# Substitutions in a nanobody against a YdgH/BhsA/McbA-like domain-containing protein

The target was a YdgH/BhsA/McbA-like domain-containing protein: MKHFYSYLTAALLAGASFSALAAPLSVTAVNNQQAAGLQSLGAVSVSGVAGTSDDAVRKLQEKAADQGASHYRIIGLDTPGDSSLWRGNAEIYR

The starting nanobody, numbered sequentially along its chain, was: QVQLQESGGGLVQAGGSLRLSCAASGSLDFILLMGWYRQAPGKQREFVAISWDGNTHIAGSVKGRFTISRDNAKNTVYLQMNSLEPEDTAVYYCNVYYSSKLYWGQGTQVTVSA

Co-folded model of the target and the binder:
Amino acid sequence: MKHFYSYLTAALLAGASFSALAAPLSVTAVNNQQAAGLQSLGAVSVSGVAGTSDDAVRKLQEKAADQGASHYRIIGLDTPGDSSLWRGNAEIYR
Amino acid sequence: QVQLQESGGGLVQAGGSLRLSCAASGSLDFILLMGWYRQAPGKQREFVAISWDGNTHIAGSVKGRFTISRDNAKNTVYLQMNSLEPEDTAVYYCNVYYSSKLYWGQGTQVTVSA
């Protein structure tokens, strides 16, 4: 149950926080096989995300949660052109 | 608000082709992600193809037979379906993610007879 420790300031979460970051992001990743049989809710996307690919994935998780999904599967994730900004999209499922 | 209208469905014999269209209307800027999904009788709705800012991804079960394309000037996405099989029979839905909301069309029926 440890989460989020991009080690940095948020030490806690150790504590973990469950509080800090946990519950709204309980949307979990699935692979293609695990997604079989799940009802697709469509796809969500993000763009212009500074930081790492993990930051983009985290924002995709948030978008999935906003749509009421329980699962997501990353379809695309890249930094277009010469940019240092991430974009990505994910299928989302009930 | 976004409104989606699918068209192009119908009855076709196995081996045939159909082209689906989905036009998005409303007060729209650029739509980054448009896609096609389908739901066969007795099954869950599943992913078919997406167009994402100039990139495409197509489900493995239809790769090589289906192609997605779009006309950004018309905010329209197309699904070209070739070599249709009875297993492709389903209601096909257009889906758009715009302004942090998902929009779905009403669906168009595709029926492929043996």

Every structure and binding effect described here was computed rather than measured.

## L33T and Y97G

With L33T and Y97G in the sequence, predicted affinity was lower than for the starting design. The binder's Leu33 in CDR1 had rested against target Ala43 and Asn89, and its Tyr97 in CDR3 against target Val44 and Ser45. The variant could not be placed reliably on the target. Both substitutions removed nonpolar surface that had covered the target's strands, so either could have been responsible.

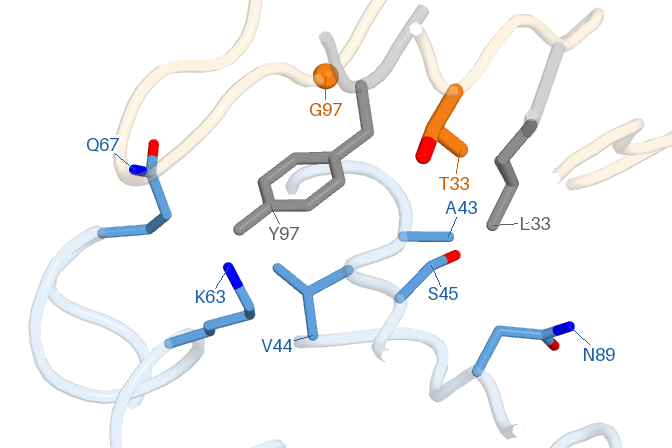
L33T and Y97G near target Ala43, Val44, Ser45 and Asn89, with old side chains in gray, new ones in orange and target residues in blue. Each close-up shows one of several predicted models, with close polar atoms joined by dashes; the text follows the consensus of the predictions, so the two can differ.

## W52F and H57N

The W52F and H57N variant was predicted to bind more avidly than the starting design, and it became the current lead. In CDR2, Phe52 kept the tryptophan's contacts with target Arg87, Gly88 and Asn89 but exchanged Gly76 for Ser45. Binder Asn57 lay against target Ile75, as histidine had, while binder Leu33 traded target Asn89 for Val44. The smaller ring may have fitted these strands better, although neither substitution was tested alone.

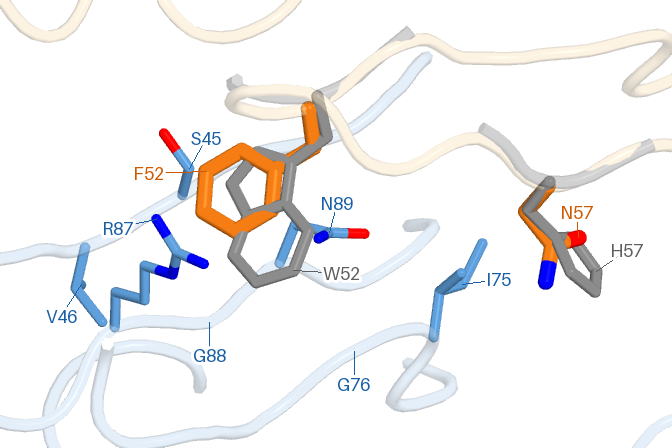
W52F and H57N with target Ser45, Ile75, Gly76 and Arg87 to Asn89.

## L33W and D53H

Given L33W and D53H, modelled binding dropped far below that of the current lead. Binder Leu33 had sat against target Ala43 and Val44, and binder Asp53 had formed a salt bridge with target Arg87. No dependable complex emerged. Tryptophan may have crowded the strand, and a mostly neutral histidine would be a poor replacement for the negative charge.

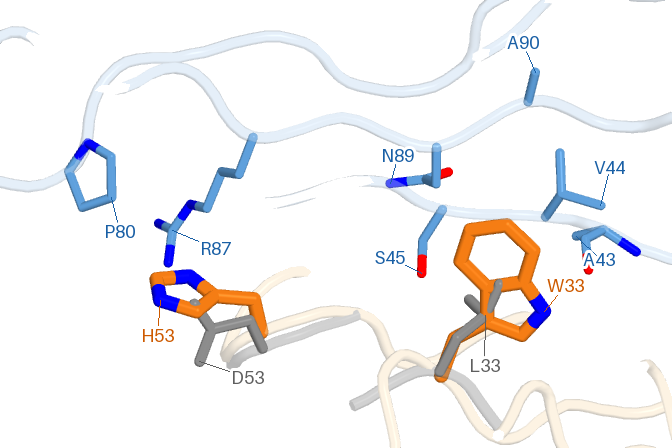
L33W and D53H laid onto the earlier design's pose, near target Ala43, Val44 and Arg87.

## G54F

Applied to the current lead, G54F disfavored predicted binding. Gly54 in the binder's CDR2 had made no lasting contact, and phenylalanine only grazed target Arg87. The contacts did not explain the loss, though the loop may have needed glycine's backbone freedom.

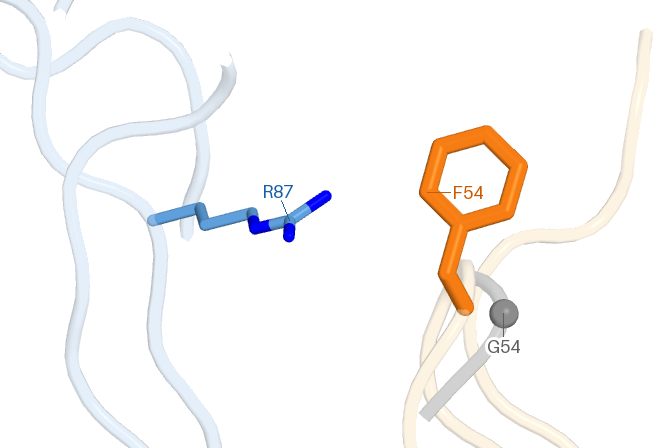
G54F beside target Arg87.

## L32E and F52W

Introducing L32E and F52W into the current lead produced a loss in computed binding. Binder Leu32 had only brushed target Ser45 and Ser47, and glutamate brushed Ser45 alone. The restored Trp52 again reached target Gly76 instead of Ser45.

Elsewhere, binder Tyr97 gained a hydrogen bond to target Lys63, but binder Leu33 lost target Val44 and binder Arg45 lost its backbone-to-backbone hydrogen bond with target Ser40. This was consistent with a preference for phenylalanine at 52, though the glutamate may also have contributed.

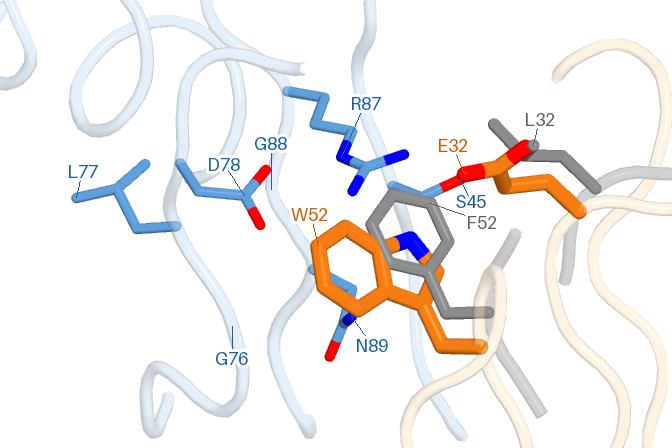
F52W and L32E with target Ser45, Gly76 and Arg87 to Asn89.

## L32P and I50G

When the binder took on L32P and I50G, its predicted engagement was severely impaired relative to the current lead. Binder Leu32 had been peripheral, while Ile50 in CDR2 had leaned on target Ile75. The new contacts could not be established. Proline restricts a backbone and glycine loosens it, so the damage may have come through the binder's own shape.

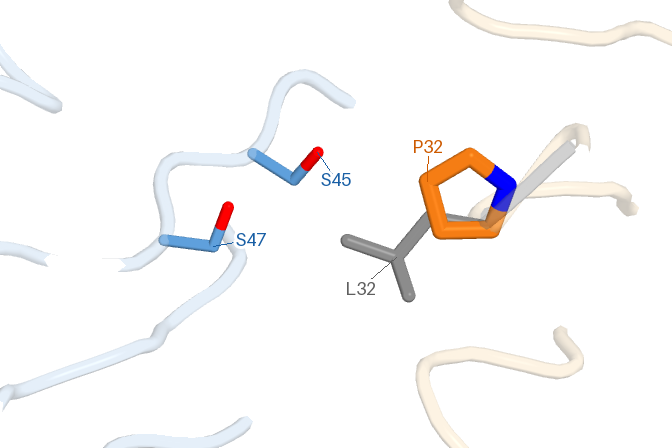
L32P laid onto the earlier design's pose, near target Ser45 and Ser47.

## L33F and Y97H

Once L33F and Y97H were in place, expected affinity was far lower than the current lead's. Binder Leu33 and Tyr97 had together covered the target strand from Ala43 to Ser45, and their replacements gave no trustworthy arrangement. Phenylalanine is larger and stiffer than leucine, and histidine is smaller and more polar than tyrosine, so either could have spoiled a close fit.

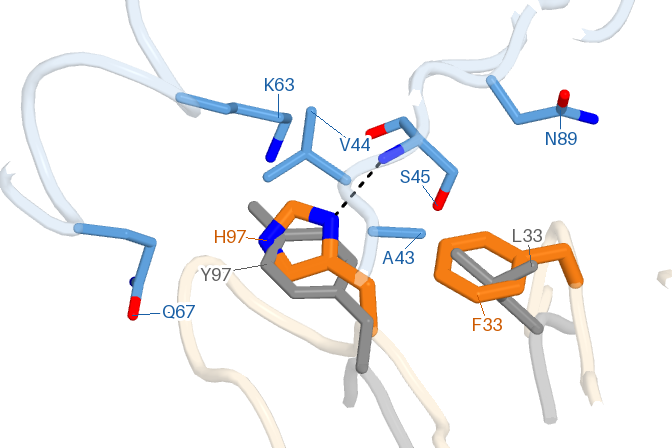
Y97H and L33F with target Ala43, Val44 and Ser45.

## F52V

The F52V variant was predicted to bind far less avidly than the current lead. Binder Phe52 had spanned target Ser45, Arg87, Gly88 and Asn89, and with valine the binding mode became uncertain. This single substitution showed that the position mattered. A flat ring can lie over the backbone exposed at a glycine, whereas short, branched valine probably could not reach across the patch.

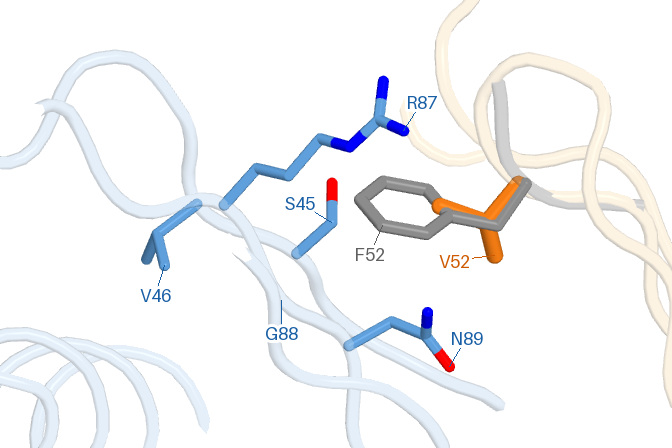
F52V laid onto the earlier design's pose, near target Ser45 and Arg87 to Asn89.

## L102R

With L102R, computed binding fell sharply from the current lead's level. Leu102 in the binder's CDR3 had rested against Gln67 on a target helix, and the arginine variant had no well-defined position on the target. A long, positively charged side chain may have been hard to accommodate at that edge of the interface.

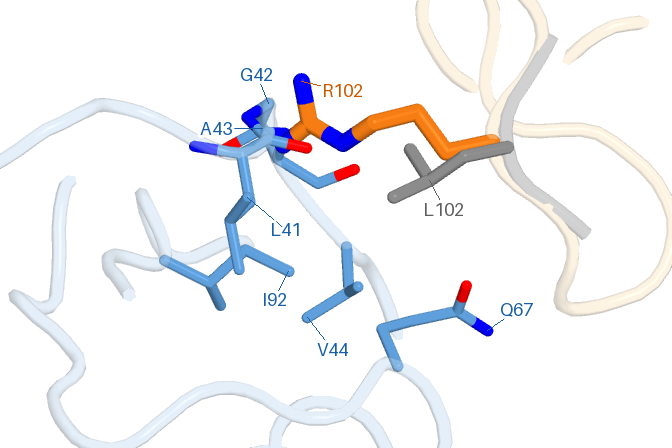
L102R laid onto the earlier design's pose, near target Leu41, Gln67 and Ile92.

## N95D

In the current lead, N95D strongly disfavored modelled binding. Binder Asn95 had made only light contact with target Gly42 and Ala43, yet the variant yielded no reliable complex. Aspartate is almost the same size, which pointed to chemistry: it removes a hydrogen bond donor and might have buried a charge beside the target's backbone.

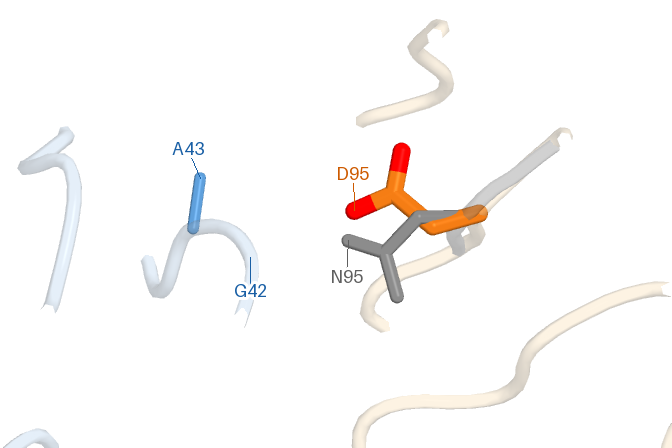
N95D laid onto the earlier design's pose, beside target Gly42 and Ala43.

## D53I and N57L

Together, D53I and N57L produced a large predicted loss in binding against the current lead. Binder Asp53 had paired with target Arg87, and binder Asn57 had touched target Ile75. Leucine might seem a good partner for isoleucine, but no credible docked structure resulted. Losing the salt bridge was a plausible cause that could not be separated from the change at 57.

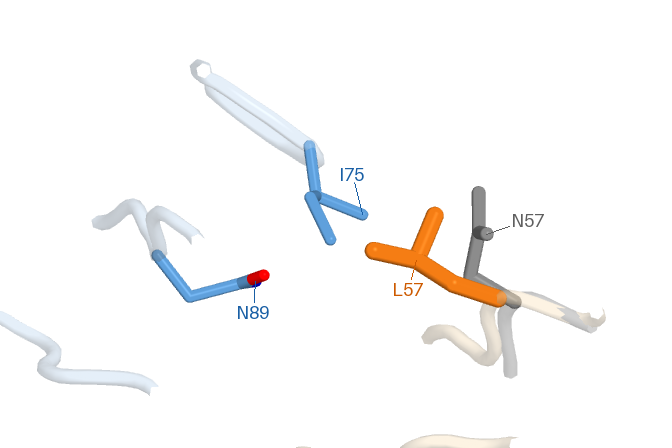
N57L laid onto the earlier design's pose, near target Ile75 and Asn89.

## D53N and Y97K

When the current lead took on D53N and Y97K, its expected engagement was greatly impaired, and its placement became unclear. Asparagine kept the shape of binder Asp53 without the charge that had paired with target Arg87. Lysine replaced the ring of binder Tyr97, which had covered target Val44 and Ser45, with a flexible, charged chain. Either change might have been enough.

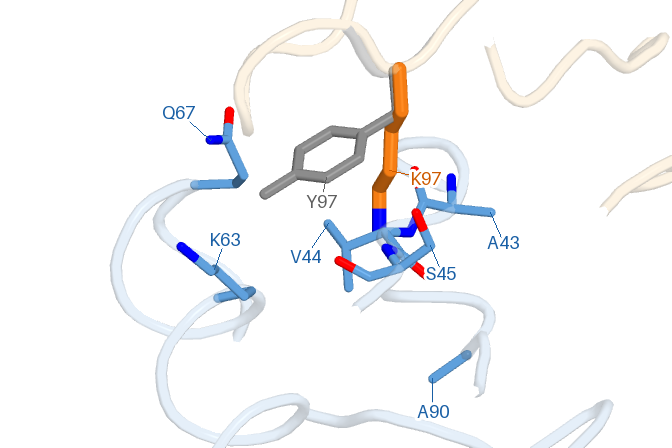
Y97K laid onto the earlier design's pose, near target Val44, Ser45 and Lys63.

## L33I and I50V

With L33I and I50V in the sequence, predicted affinity was far below the current lead's. Binder Leu33 had contacted target Ala43 and Val44, and binder Ile50 had contacted target Ile75. Although both substitutions were conservative, the resulting complex was too uncertain to interpret. Moving the side-chain branch closer to the backbone at 33 may have mattered, but the contacts did not settle it.

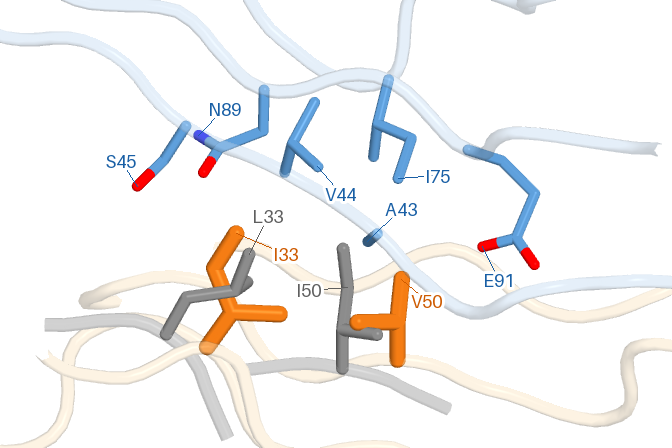
L33I and I50V with target Ala43, Val44 and Ile75.

## I50S and N55D

The I50S and N55D variant was predicted to bind far more avidly than the current lead, and both substitutions were carried forward. Binder Asn55 had only skimmed target Asp78 and Arg87, whereas Asp55 formed a salt bridge with Arg87, giving it a second acidic partner alongside binder Asp53. It also brought a like charge close to target Asp78.

Binder Ser50 gave up the contact with target Ile75 and lightly touched Glu91. Binder Leu33 regained target Asn89, while binder Tyr37 lost its hydrogen bond to the backbone of target Ala43. The added salt bridge was an appealing explanation, but the smaller residue at 50 could also have let the surfaces settle together.

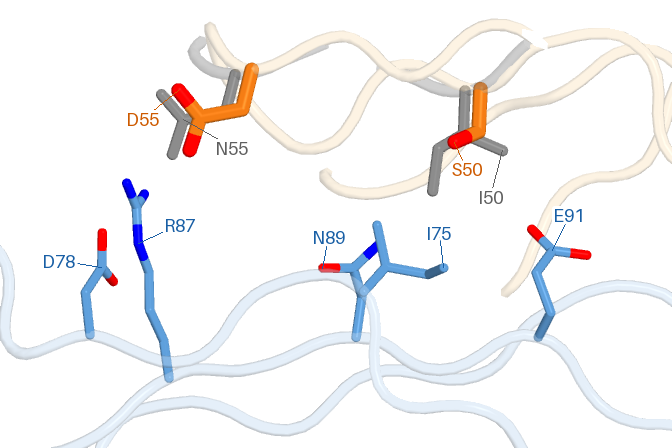
N55D and I50S with target Ile75, Asp78, Arg87 and Glu91.

## F52Y and D53N

Given F52Y and D53N, computed binding dropped steeply from the current lead's level, with no convincing bound arrangement. Tyrosine added a hydroxyl to the ring that had lain over target Ser45 and Arg87 to Asn89, and asparagine removed one of the charges paired with Arg87. Keeping binder Asp55 was not enough to offset the pair.

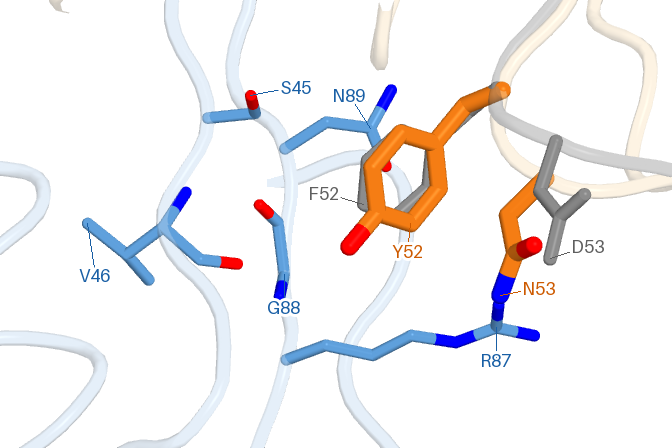
F52Y and D53N laid onto the earlier design's pose, near target Ser45 and Arg87 to Asn89.

## L102S

Applied to the current lead, L102S favored predicted binding and was kept. Binder Leu102 had pressed against target Gln67, while serine made only glancing contact with Leu41 and Gln67. Meanwhile, binder Gln44 gained contact with target Gly37, and binder Tyr97 with target Ala43. Considering how arginine had fared here, a small side chain probably left room for neighboring residues to sit closer.

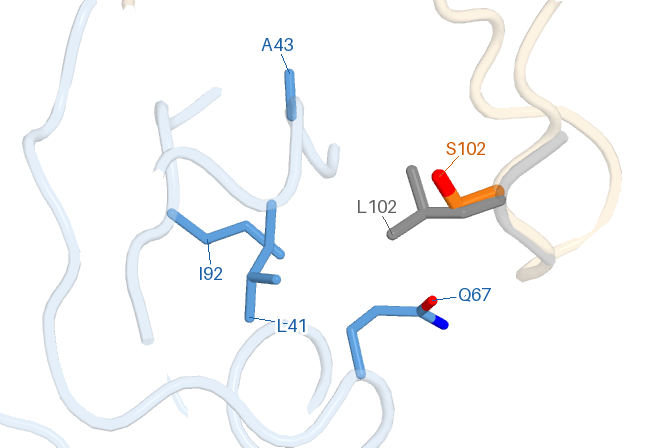
L102S with target Leu41, Ala43 and Gln67.

## Y97T

Introduced into the current lead, Y97T produced a large loss in modelled binding. Binder Tyr97 had stretched across target Ala43, Val44 and Ser45, and the threonine variant could not be positioned with any certainty. Threonine also carries a hydroxyl, so the ring's area and reach were probably what mattered.

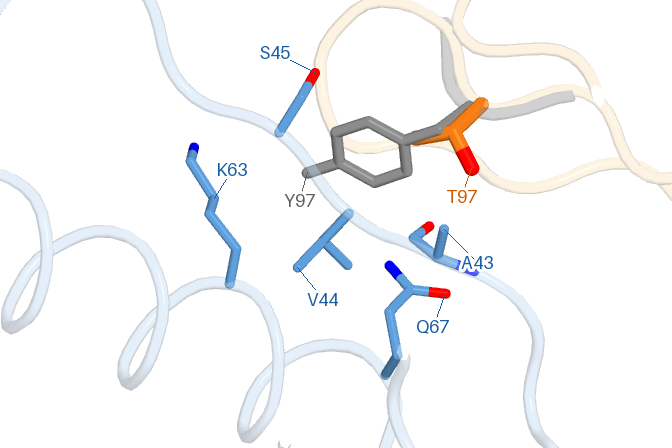
Y97T laid onto the earlier design's pose, near target Ala43, Val44 and Ser45.

## S99G and S100A

When the binder took on S99G and S100A, its predicted engagement was much weaker than the current lead's. Binder Ser99 had no persistent contact, but binder Ser100 had hydrogen-bonded to Lys63 on the target helix. No reliable interface emerged. Alanine lacks serine's hydroxyl, and glycine may have loosened CDR3.

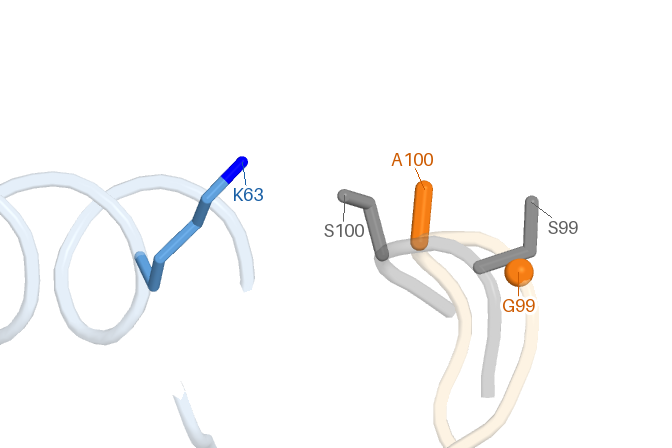
S100A and S99G laid onto the earlier design's pose, near target Lys63.

## L33R

Once L33R was in the sequence, expected affinity was far lower than the current lead's. Binder Leu33 had nestled among target Ala43, Val44, Ser45 and Asn89, and arginine left the complex unresolved. That snug, uncharged site probably offered neither room for the longer chain nor compensation for burying its charge.

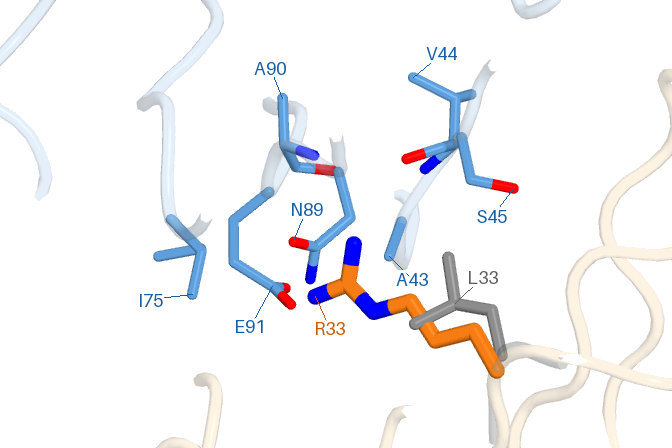
L33R laid onto the earlier design's pose, near target Ala43 to Ser45 and Asn89.

## The final design and what the target wants

The best design carried I50S, W52F, N55D, H57N and L102S. It had a confidently modelled interface and was predicted to bind far better than the starting nanobody.

Its sequence was: QVQLQESGGGLVQAGGSLRLSCAASGSLDFILLMGWYRQAPGKQREFVASSFDGDTNIAGSVKGRFTISRDNAKNTVYLQMNSLEPEDTAVYYCNVYYSSKSYWGQGTQVTVSA

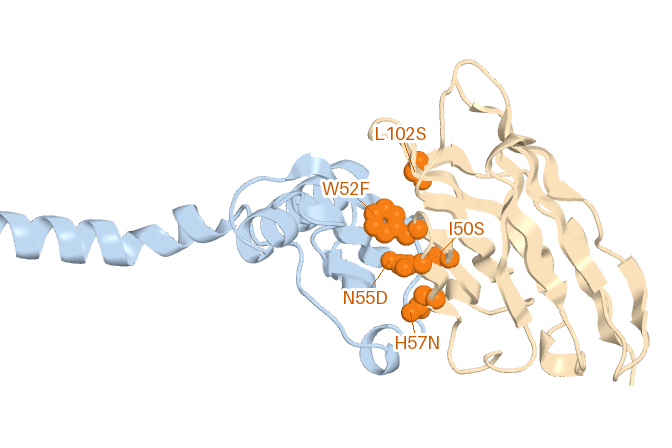
The whole final complex, with the target in pale blue, the binder in pale orange and side chains that differ from the start as orange spheres.

The predictions favored a binder that closely covered the target's strands, with leucine at 33, tyrosine at 97 over target Ala43 to Ser45, and phenylalanine at 52 over target Arg87 to Asn89. Around these, the favored design had aspartates at 53 and 55 for target Arg87, a neutral Asn95 hydrogen-bonding to the backbone of target Ala43, Ser100 bonding to target Lys63, and Asn57 against target Ile75. Serine was preferred at 102 and worked at 50 in combination with Asp55.

The binder's framework also carried part of the interface, although these positions were never varied. Its Tyr37 and Phe47 met target Glu91, and its Gln44, Arg45 and Trp104 lined the target from Gly37 to Gly42.

Single substitutions gave the clearest warnings. The predictions disfavored arginine at binder positions 33 and 102, aspartate at 95, phenylalanine at 54, and short, branched replacements for the rings at 52 and 97. Every variant that replaced binder Asp53 or Ser100 also fared far worse, but always alongside a second substitution, so the case for keeping those two was less direct.